# Designing an antibody Fv against a bacterial thiamine-binding protein domain-containing protein

The target, a thiamine-binding protein domain-containing protein: MKTIAQLTYIPLETHNPREKVQDLLEHLAQFDVQIEVGYLATTIIGHPDVVFEAIQELYKIMAVESSKFRFHVELLSPEAG

The starting Fv, with heavy chain (HC) and light chain (LC) each numbered sequentially: VH: QVQLQESGPGLVKPSETLSLTCTVSGFSISNYFWHWVRQAPGKGLEWLGVILLGSEAKYNTPFTSRLTISVDTSKNQFSLKLSSVTAADTAVYYCARLTVSSGAHWGQGTLVTVSS VL: EIVLTQSPDFQSVTPKEKVTITCRASQSVIYYLHWYQQKPDQSPKLLIKHASTLLSGIPSRFSGSGSGTDFTLTINSLEAEDAATYYCQQTWRLPLTFGQGTKLEIK

The predicted pose of the binder on its target:
């Protein structure tokens, strides 16, 4: 059973938001998830425990690197196999 | 399960190009990040670079002029080319998926010797 | 580039004793510091992630601590099979970097 999460990160106080988004994307390398980058958002797919761990760790990284940001997370219910 | 296997010549002449391929099974290379790491005999681990989501490569600074990492998505393979090699490039070369959530996946490693 | 410096480079240890290995980062890596074990002719094996979290299947005699720039790997009661080289690794920034390694031998 896999969890699907759509993620959008919007840093609000930076001169170089593209670089901040790229840096954050590179941190996904730590997590055992499938990654699909779209025009509007990045989708991660994997075991629920790993997907939620990734979301939590990304939020912590965002809080270290930016004083203000928006983090949108949309979860899709598990698909029947 | 994800498996990685290095392949390529084990002997390369000085000044020529070292070329290795990593074949990935159990996961699409376009949906993740894939690394090359080397280890000279008796020495430590040295990160060489990464291919991101099957398209963009980033390289460790000493190698930016000599190293190319490329991908063949139809074969689910990614490759390393290191030009102008010397004896200092003799090492075991690993391809790897460097996750920490459930452990990393390394190939078995292949020794490449640079010698006349 | 974030340089990781381990100490000691080498240690010969009696079984069942406590072993401590340190890793110092040249700049903060928060807690994105991980520990690997490598035995001769084998690929590295991840033991500890995020400074202190043990991977599944790793014996509880291994533990890690630290944050920022100073990190420690501890083996509380050394077993014979723990003879290996240990590396710290950071994943806070590219380029990824490893410590120079600490070789443990059994007396």

All structures and binding effects described here, however plausible, are computed predictions and not measurements.

## The target's helices and strand

Problem: How do HC S30M in CDR-H1 and LC Y31R in CDR-L1 affect the starting baseline?

Solution: The calculation strongly disfavors the pair. LC Y31 originally lies against target E57 and hydrogen-bonds to it. Arginine might seem a natural partner for this glutamate, but the design cannot be placed reliably on the target, so no new contacts explain the result.

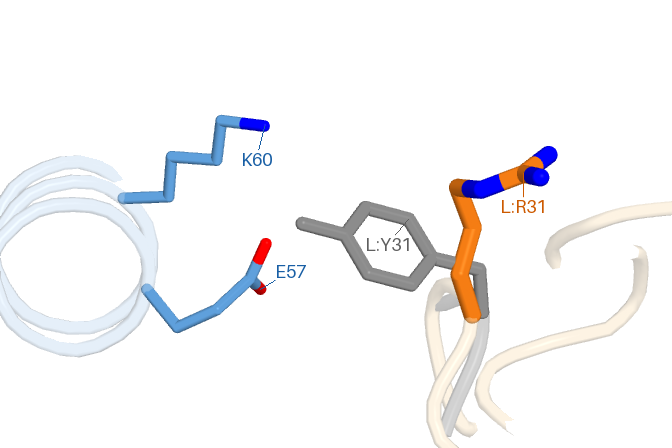
LC Y31R overlaid on the earlier pose near target E57 and K60, with the old side chain gray, the new one orange and target residues blue. Only one of the repeated predictions is pictured each time, with dashes for its possible hydrogen bonds; the text follows the consensus of the predictions, so the two can differ.

Problem: What happens with HC N31G in CDR-H1 and HC S55R in CDR-H2?

Solution: This design is more likely to bind, by the model, and becomes the baseline. Glycine gives up asparagine's contacts with target Q34 but preserves the backbone hydrogen bond to target I35, while the HC S30 backbone now bonds to target Q34. Where serine made no lasting contact, HC R55 hydrogen-bonds to target Q22 and rests on target L25 and V37. Its reach may help, although neither substitution is tested alone.

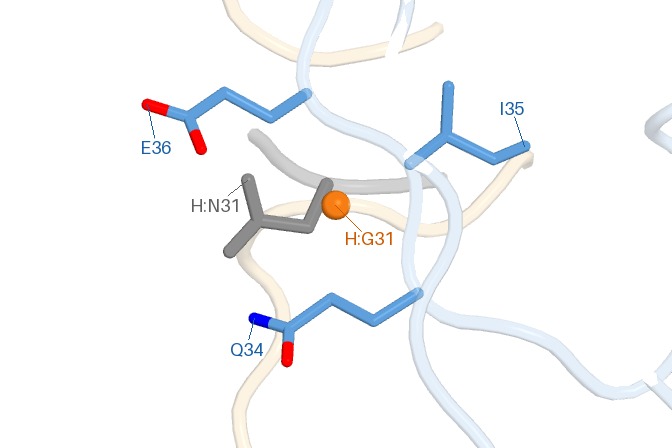
HC N31G beside target Q34, I35 and E36.

Problem: How does a design with HC S30T, HC R97Y and LC W92V compare?

Solution: It is about as likely to bind, by the model, so the baseline stays. HC T30 retains the backbone bond to target Q34. In CDR-H3, tyrosine replaces the salt bridge to target D32 with a hydrogen bond and packing. In CDR-L3, valine keeps the backbone bond to target H27 but loses tryptophan's packing against target H27, I61 and V64. These changes may be mild or may offset one another.

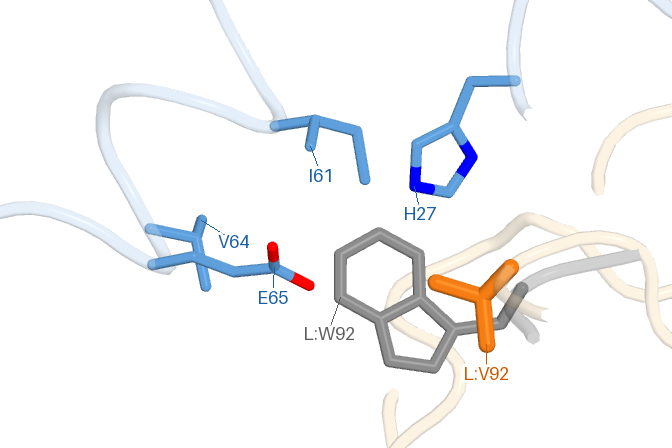
LC W92V near target H27, I61, V64 and E65.

Problem: What follows from HC R55S together with HC R97H and HC L98F in CDR-H3?

Solution: Binding becomes much less likely, by the model. Serine forfeits the contacts with target Q22, L25 and V37, and histidine loses the salt bridge to target D32. Phenylalanine, like leucine, only grazes target A29 and Q30. The bridge from LC K49 to target E53 also disappears, suggesting an accumulation of uncompensated losses.

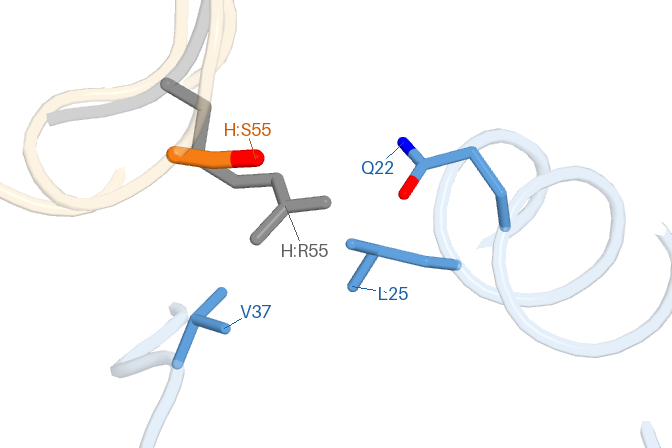
HC R55S with target Q22, L25 and V37.

## The light chain along the helices

Problem: How does the Fv fare with HC G31L, LC Y32L in CDR-L1 and LC R93N in CDR-L3?

Solution: It is disfavored by the calculation and sits differently on the target. HC residue 31 leaves target I35 for target K60 and V64. LC residue 32 moves from target Q30, E57 and I61 to target L25 and E26, and LC residue 93 loses its salt bridge to target E65. The rearrangement obscures each substitution's role.

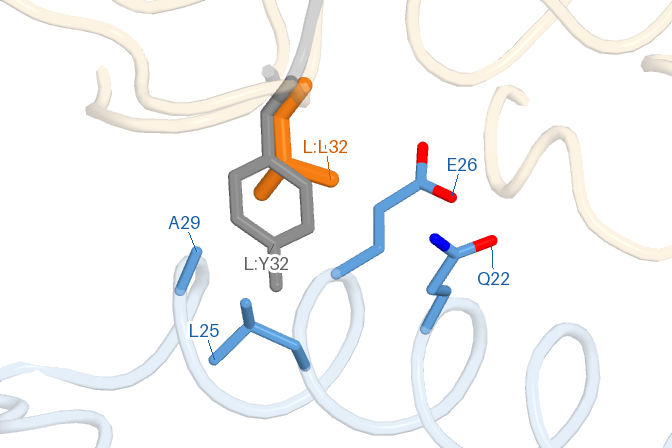
LC Y32L near target Q22, L25, E26 and A29, with the old binder overlaid on the new pose.

Problem: What do HC S30D, LC Y32D and LC L94V do together?

Solution: They make binding far less likely, by the model, and no dependable pose emerges. In the baseline, HC S30 bonds to target Q34, LC Y32 bonds to target E57, and LC L94 touches target E26. Added aspartates plausibly repel this acidic surface.

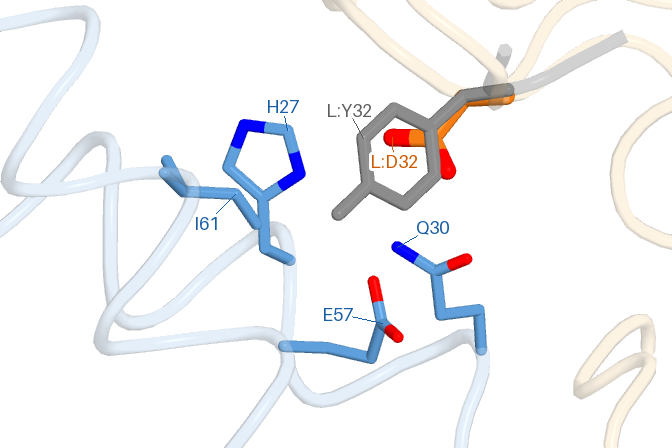
LC Y32D superimposed on the earlier pose, with target H27, Q30, E57 and I61.

Problem: What is the effect of LC Y31D, LC W92L and the framework substitution LC K49H?

Solution: The combination is heavily disfavored by the calculation. Aspartate replaces tyrosine's hydrogen bonds to target E57 and K60 with a negative charge beside that same glutamate. Histidine drops the salt bridge to target E53. Leucine still meets target I61 but loses target H27 and V64. Poorer charge matching probably contributes.

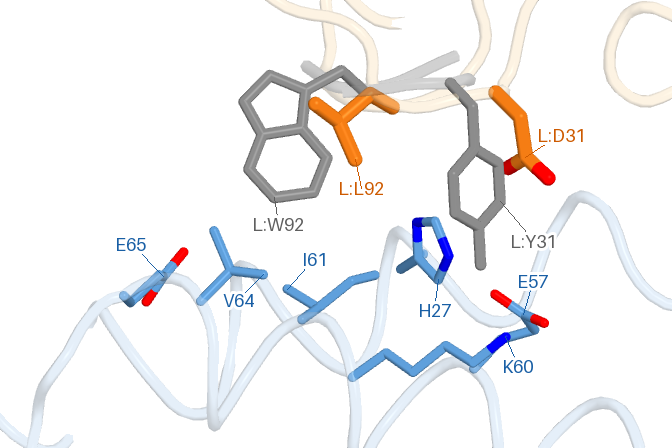
LC W92L and LC Y31D among target H27, E57, K60, I61, V64 and E65.

## Around CDR-H1 and CDR-H2

Problem: How do HC H35L in CDR-H1 and HC L52I in CDR-H2 change the prediction?

Solution: The design is less likely to bind, by the model. HC residue 35 loses a faint contact with target A29, and HC residue 52 brushes target Q22 instead of I35 and V37. The effect may be indirect: despite some new packing nearby, the hydrogen bonds from HC S30 to target Q34 and from HC R55 to target Q22 vanish.

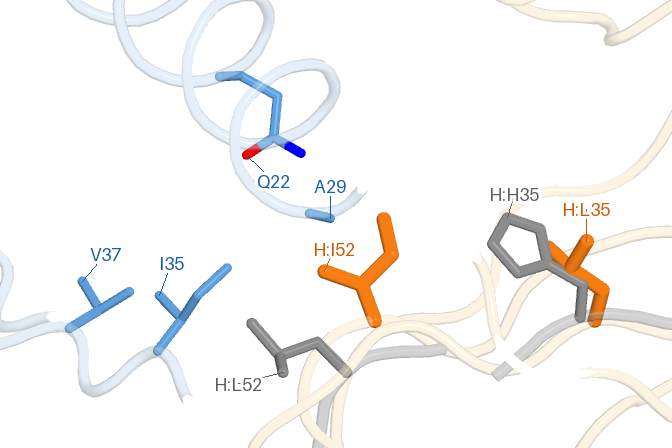
HC L52I and HC H35L near target Q22, A29, I35 and V37.

Problem: What if the reversions HC G31N and HC R55S accompany HC S102T in CDR-H3?

Solution: The calculation disfavors this design. Asparagine recovers its contacts with target Q34, and threonine hydrogen-bonds to target D32, which serine hardly reached. These gains apparently fail to offset the loss of HC R55's contacts and of HC S30's backbone bond to target Q34.

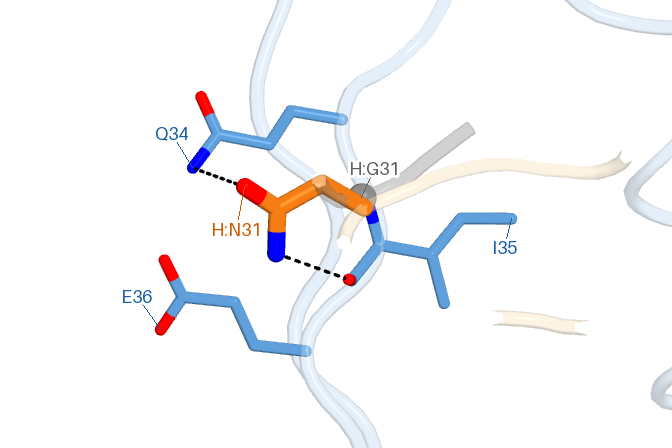
HC G31N alongside target Q34, I35 and E36.

Problem: What comes of HC Y32S, LC Y32S and, in CDR-H3, HC S101F?

Solution: By the model, this Fv is far less likely to bind, and its placement is uncertain. The serines remove rings that lay against target V33 and Q34 on the HC side and target Q30 and I61 on the LC side. Phenylalanine lacks the hydroxyl of HC S101, which bonded to the backbone of target D32. Any of these could matter.

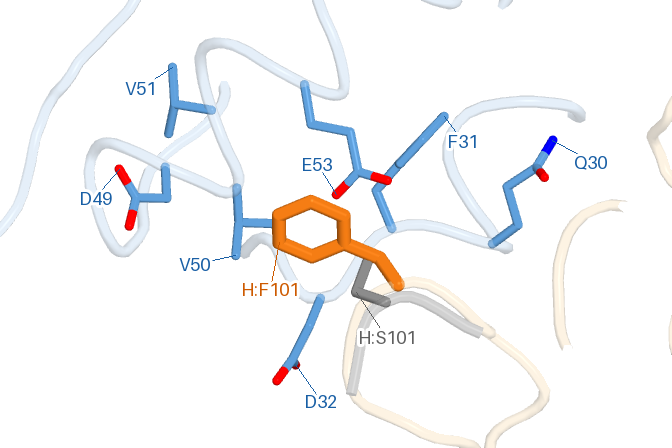
HC S101F overlaid on the earlier pose, with target Q30, F31, D32, D49, V50, V51 and E53.

Problem: How does HC R55Y perform alongside LC Y32S?

Solution: The pair is disfavored by the calculation. HC Y55 still touches target L25 but loses target Q22 and V37. LC S32 only skims target Q30, giving up the bond to target E57 and the packing with target I61. Both sites lose contacts, so neither can be singled out.

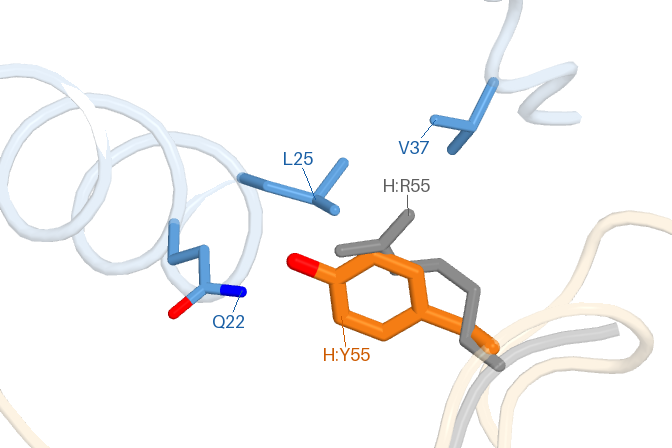
HC R55Y beside target Q22, L25 and V37.

Problem: Where does a design with HC G31Y, HC R55S and HC S102T stand?

Solution: It is less likely to bind than the baseline, by the model. Tyrosine spreads over target Q34, I35 and E36 with the backbone bond intact, and threonine engages target D32. HC S55 again makes no lasting contact. Every design that removes this arginine has been disfavored, which suggests it matters, though other substitutions always accompany its removal.

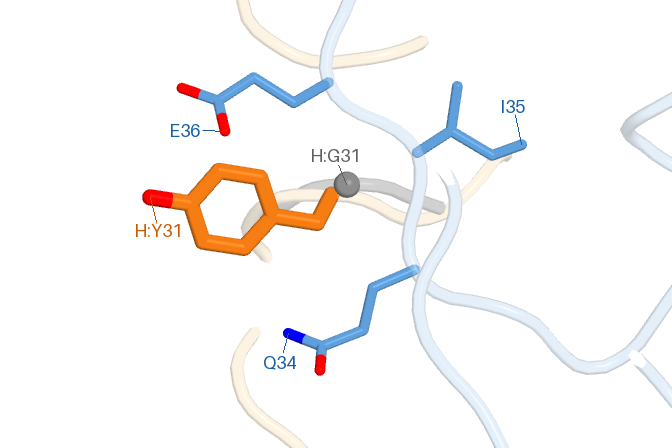
HC G31Y against target Q34, I35 and E36.

## CDR-H3 and the target loop

Problem: What results from HC T99S and HC A104P in CDR-H3, with LC L96Y in CDR-L3?

Solution: The calculation favors this design, and all three substitutions join the baseline. Serine keeps threonine's packing with target Q30, F31 and D32 and adds a hydrogen bond to the aspartate. Proline, like alanine, makes no lasting target contact but might stiffen the loop. LC Y96 lightly reaches target E26, A29 and Q30, which leucine did not. Nearby, LC T91 gains a backbone bond to target Q30, and LC R93 a salt bridge to target D23. Individual contributions remain unresolved.

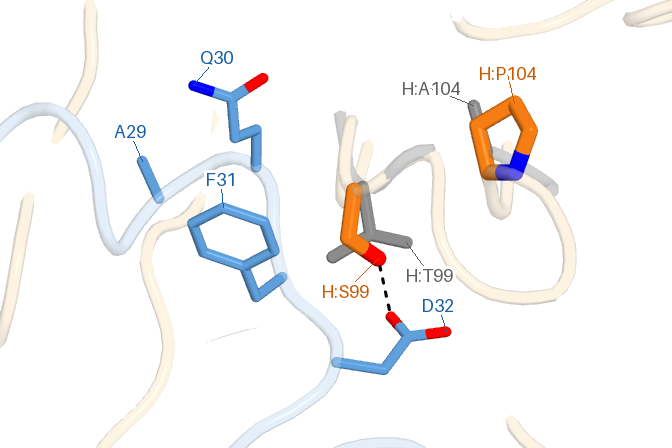
HC T99S and HC A104P with target A29, Q30, F31 and D32.

Problem: How does this baseline respond to HC G31L, HC S99R and, in CDR-L2, LC H50K?

Solution: Binding is much less likely, by the model, with no trustworthy pose. Previously HC G31 bonded to the backbone of target I35, LC H50 grazed target Q30, E53 and E57, and HC S99 nestled against target Q30 through D32. Arginine may be too bulky there despite its complementary charge, but no contacts confirm this.

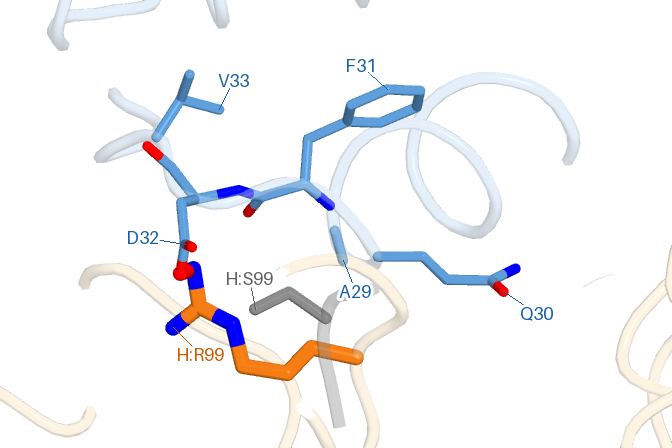
HC S99R near target A29, Q30, F31, D32 and V33.

Problem: What is the outcome of pairing HC Y32L with HC S101Y?

Solution: The calculation disfavors it by a wide margin. Leucine keeps contact with target Q34 but loses target V33. HC Y101 leans on target Q30 and F31, abandoning serine's bond to the target D32 backbone and its contact with target V50. HC S99 also loses packing, suggesting a disturbed fit around the target loop.

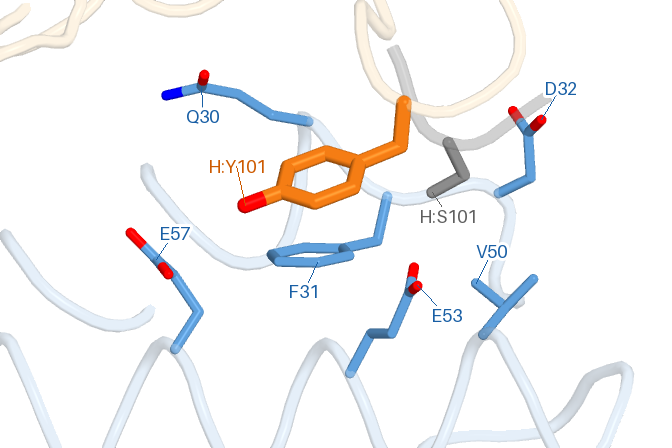
HC S101Y among target Q30, F31, D32, V50, E53 and E57.

Problem: What about HC S101H with LC I30A in CDR-L1?

Solution: This Fv is less likely to bind, by the model. Histidine retains target V50 and bonds to target E53 but releases target D32. Alanine cannot reach target V64 as isoleucine did. The links from LC K49 to target E53 and from LC Y31 to target K60 also break, so the new bond may not repay the losses.

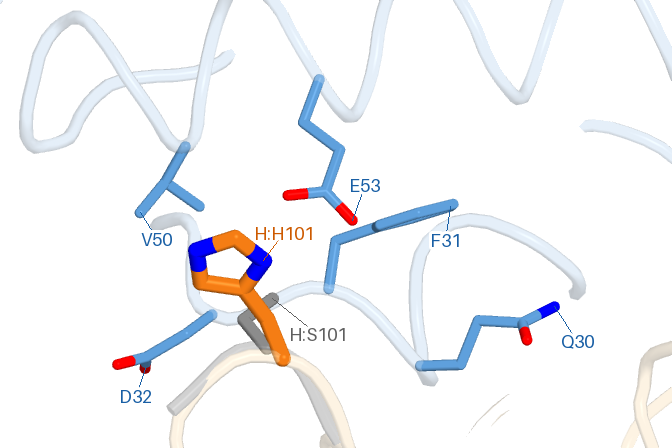
HC S101H with target Q30, F31, D32, V50 and E53.

## CDR-H1 and the light-chain loops

Problem: How do HC G31Y, HC Y32Q and LC Y32V fare in combination?

Solution: Together they are favored by the calculation and form the new baseline. HC Y31 adds packing against target Q34 and E36 while keeping the backbone bond to target I35. HC Q32 trades ring contacts with target V33 and Q34 for hydrogen bonds to the backbone of target A29, F31 and V33, a job well suited to a flexible amide. LC V32 loses target E57 and I61 and merely brushes target H27 and Q30. The HC gains may outweigh that loss, though no substitution is isolated.

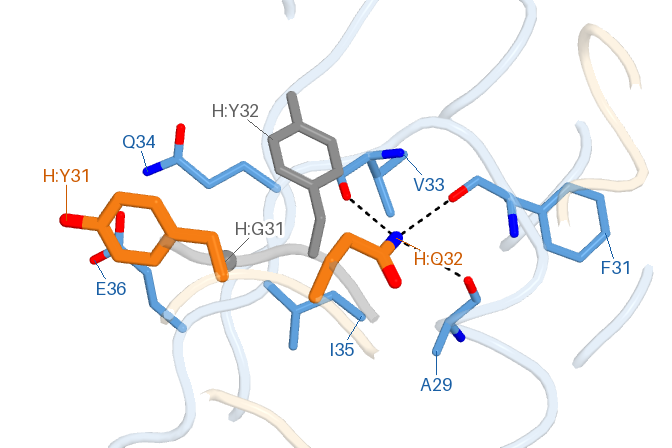
HC Y32Q and HC G31Y beside target A29, F31, V33, Q34, I35 and E36.

Problem: What happens with HC F33N, LC H50R and LC R93N?

Solution: The calculation has no clear preference, and the baseline is retained. LC R50 adds salt bridges to target E53 and E57, where histidine only rested against the latter. However, HC N33 in CDR-H1 loses target L25 and E26, and LC N93 gives up target D23, H27 and E65, while removing a like charge near target K20. Gains and losses plausibly cancel.

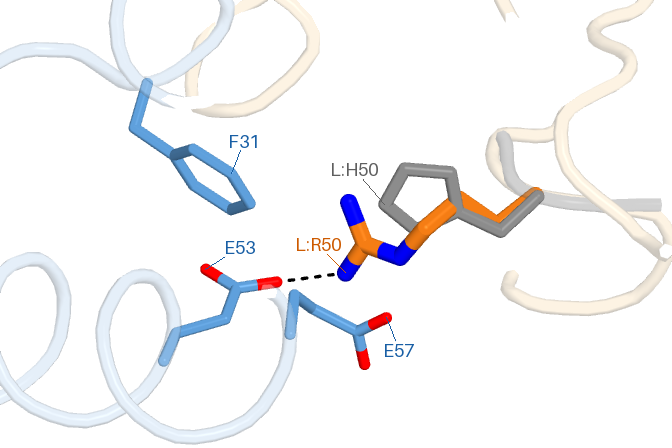
LC H50R near target F31, E53 and E57.

## The whole interface

The best design carries HC N31Y, Y32Q, S55R, T99S and A104P, with LC Y32V and L96Y. By the model, it is far more likely to bind than the starting Fv.

Its sequence: VH: QVQLQESGPGLVKPSETLSLTCTVSGFSISYQFWHWVRQAPGKGLEWLGVILLGREAKYNTPFTSRLTISVDTSKNQFSLKLSSVTAADTAVYYCARLSVSSGPHWGQGTLVTVSS VL: EIVLTQSPDFQSVTPKEKVTITCRASQSVIYVLHWYQQKPDQSPKLLIKHASTLLSGIPSRFSGSGSGTDFTLTINSLEAEDAATYYCQQTWRLPYTFGQGTKLEIK

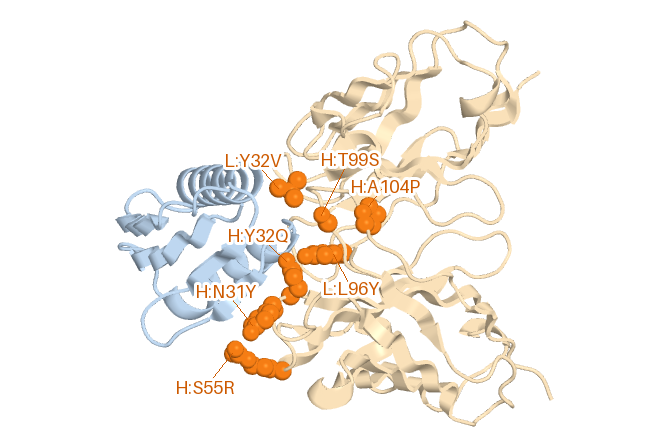
The final complex, with the target pale blue, the binder pale orange and side chains that differ from the start as orange spheres.

The predictions favor a binder that hydrogen-bonds along target A29 through I35. HC residue 31 pairs with the strand through its backbone, with glycine or tyrosine in favored designs, and HC Q32 offers an amide to the target's main chain. Small polar side chains at HC 99, 101 and 102 surround target D32, while LC T91 and Y96 bond to target Q30.

The favored designs also meet acids with bases: HC R97 with target D32, HC K58 with target E26, LC K49 with target E53, and LC R93 with target D23 and E65. Arginine appears preferred at HC 55, although its contacts do not persist in the final structure. Aromatics at HC 33, LC 31 and LC 92 cover the helices, though HC 33 and LC 92 each shrink in a design with little net predicted change.

Bearing in mind that substitutions always come in combination, the predictions argue against aspartate near target E57, bulky side chains at HC 99 or 101, and removing salt bridges without supplying other contacts.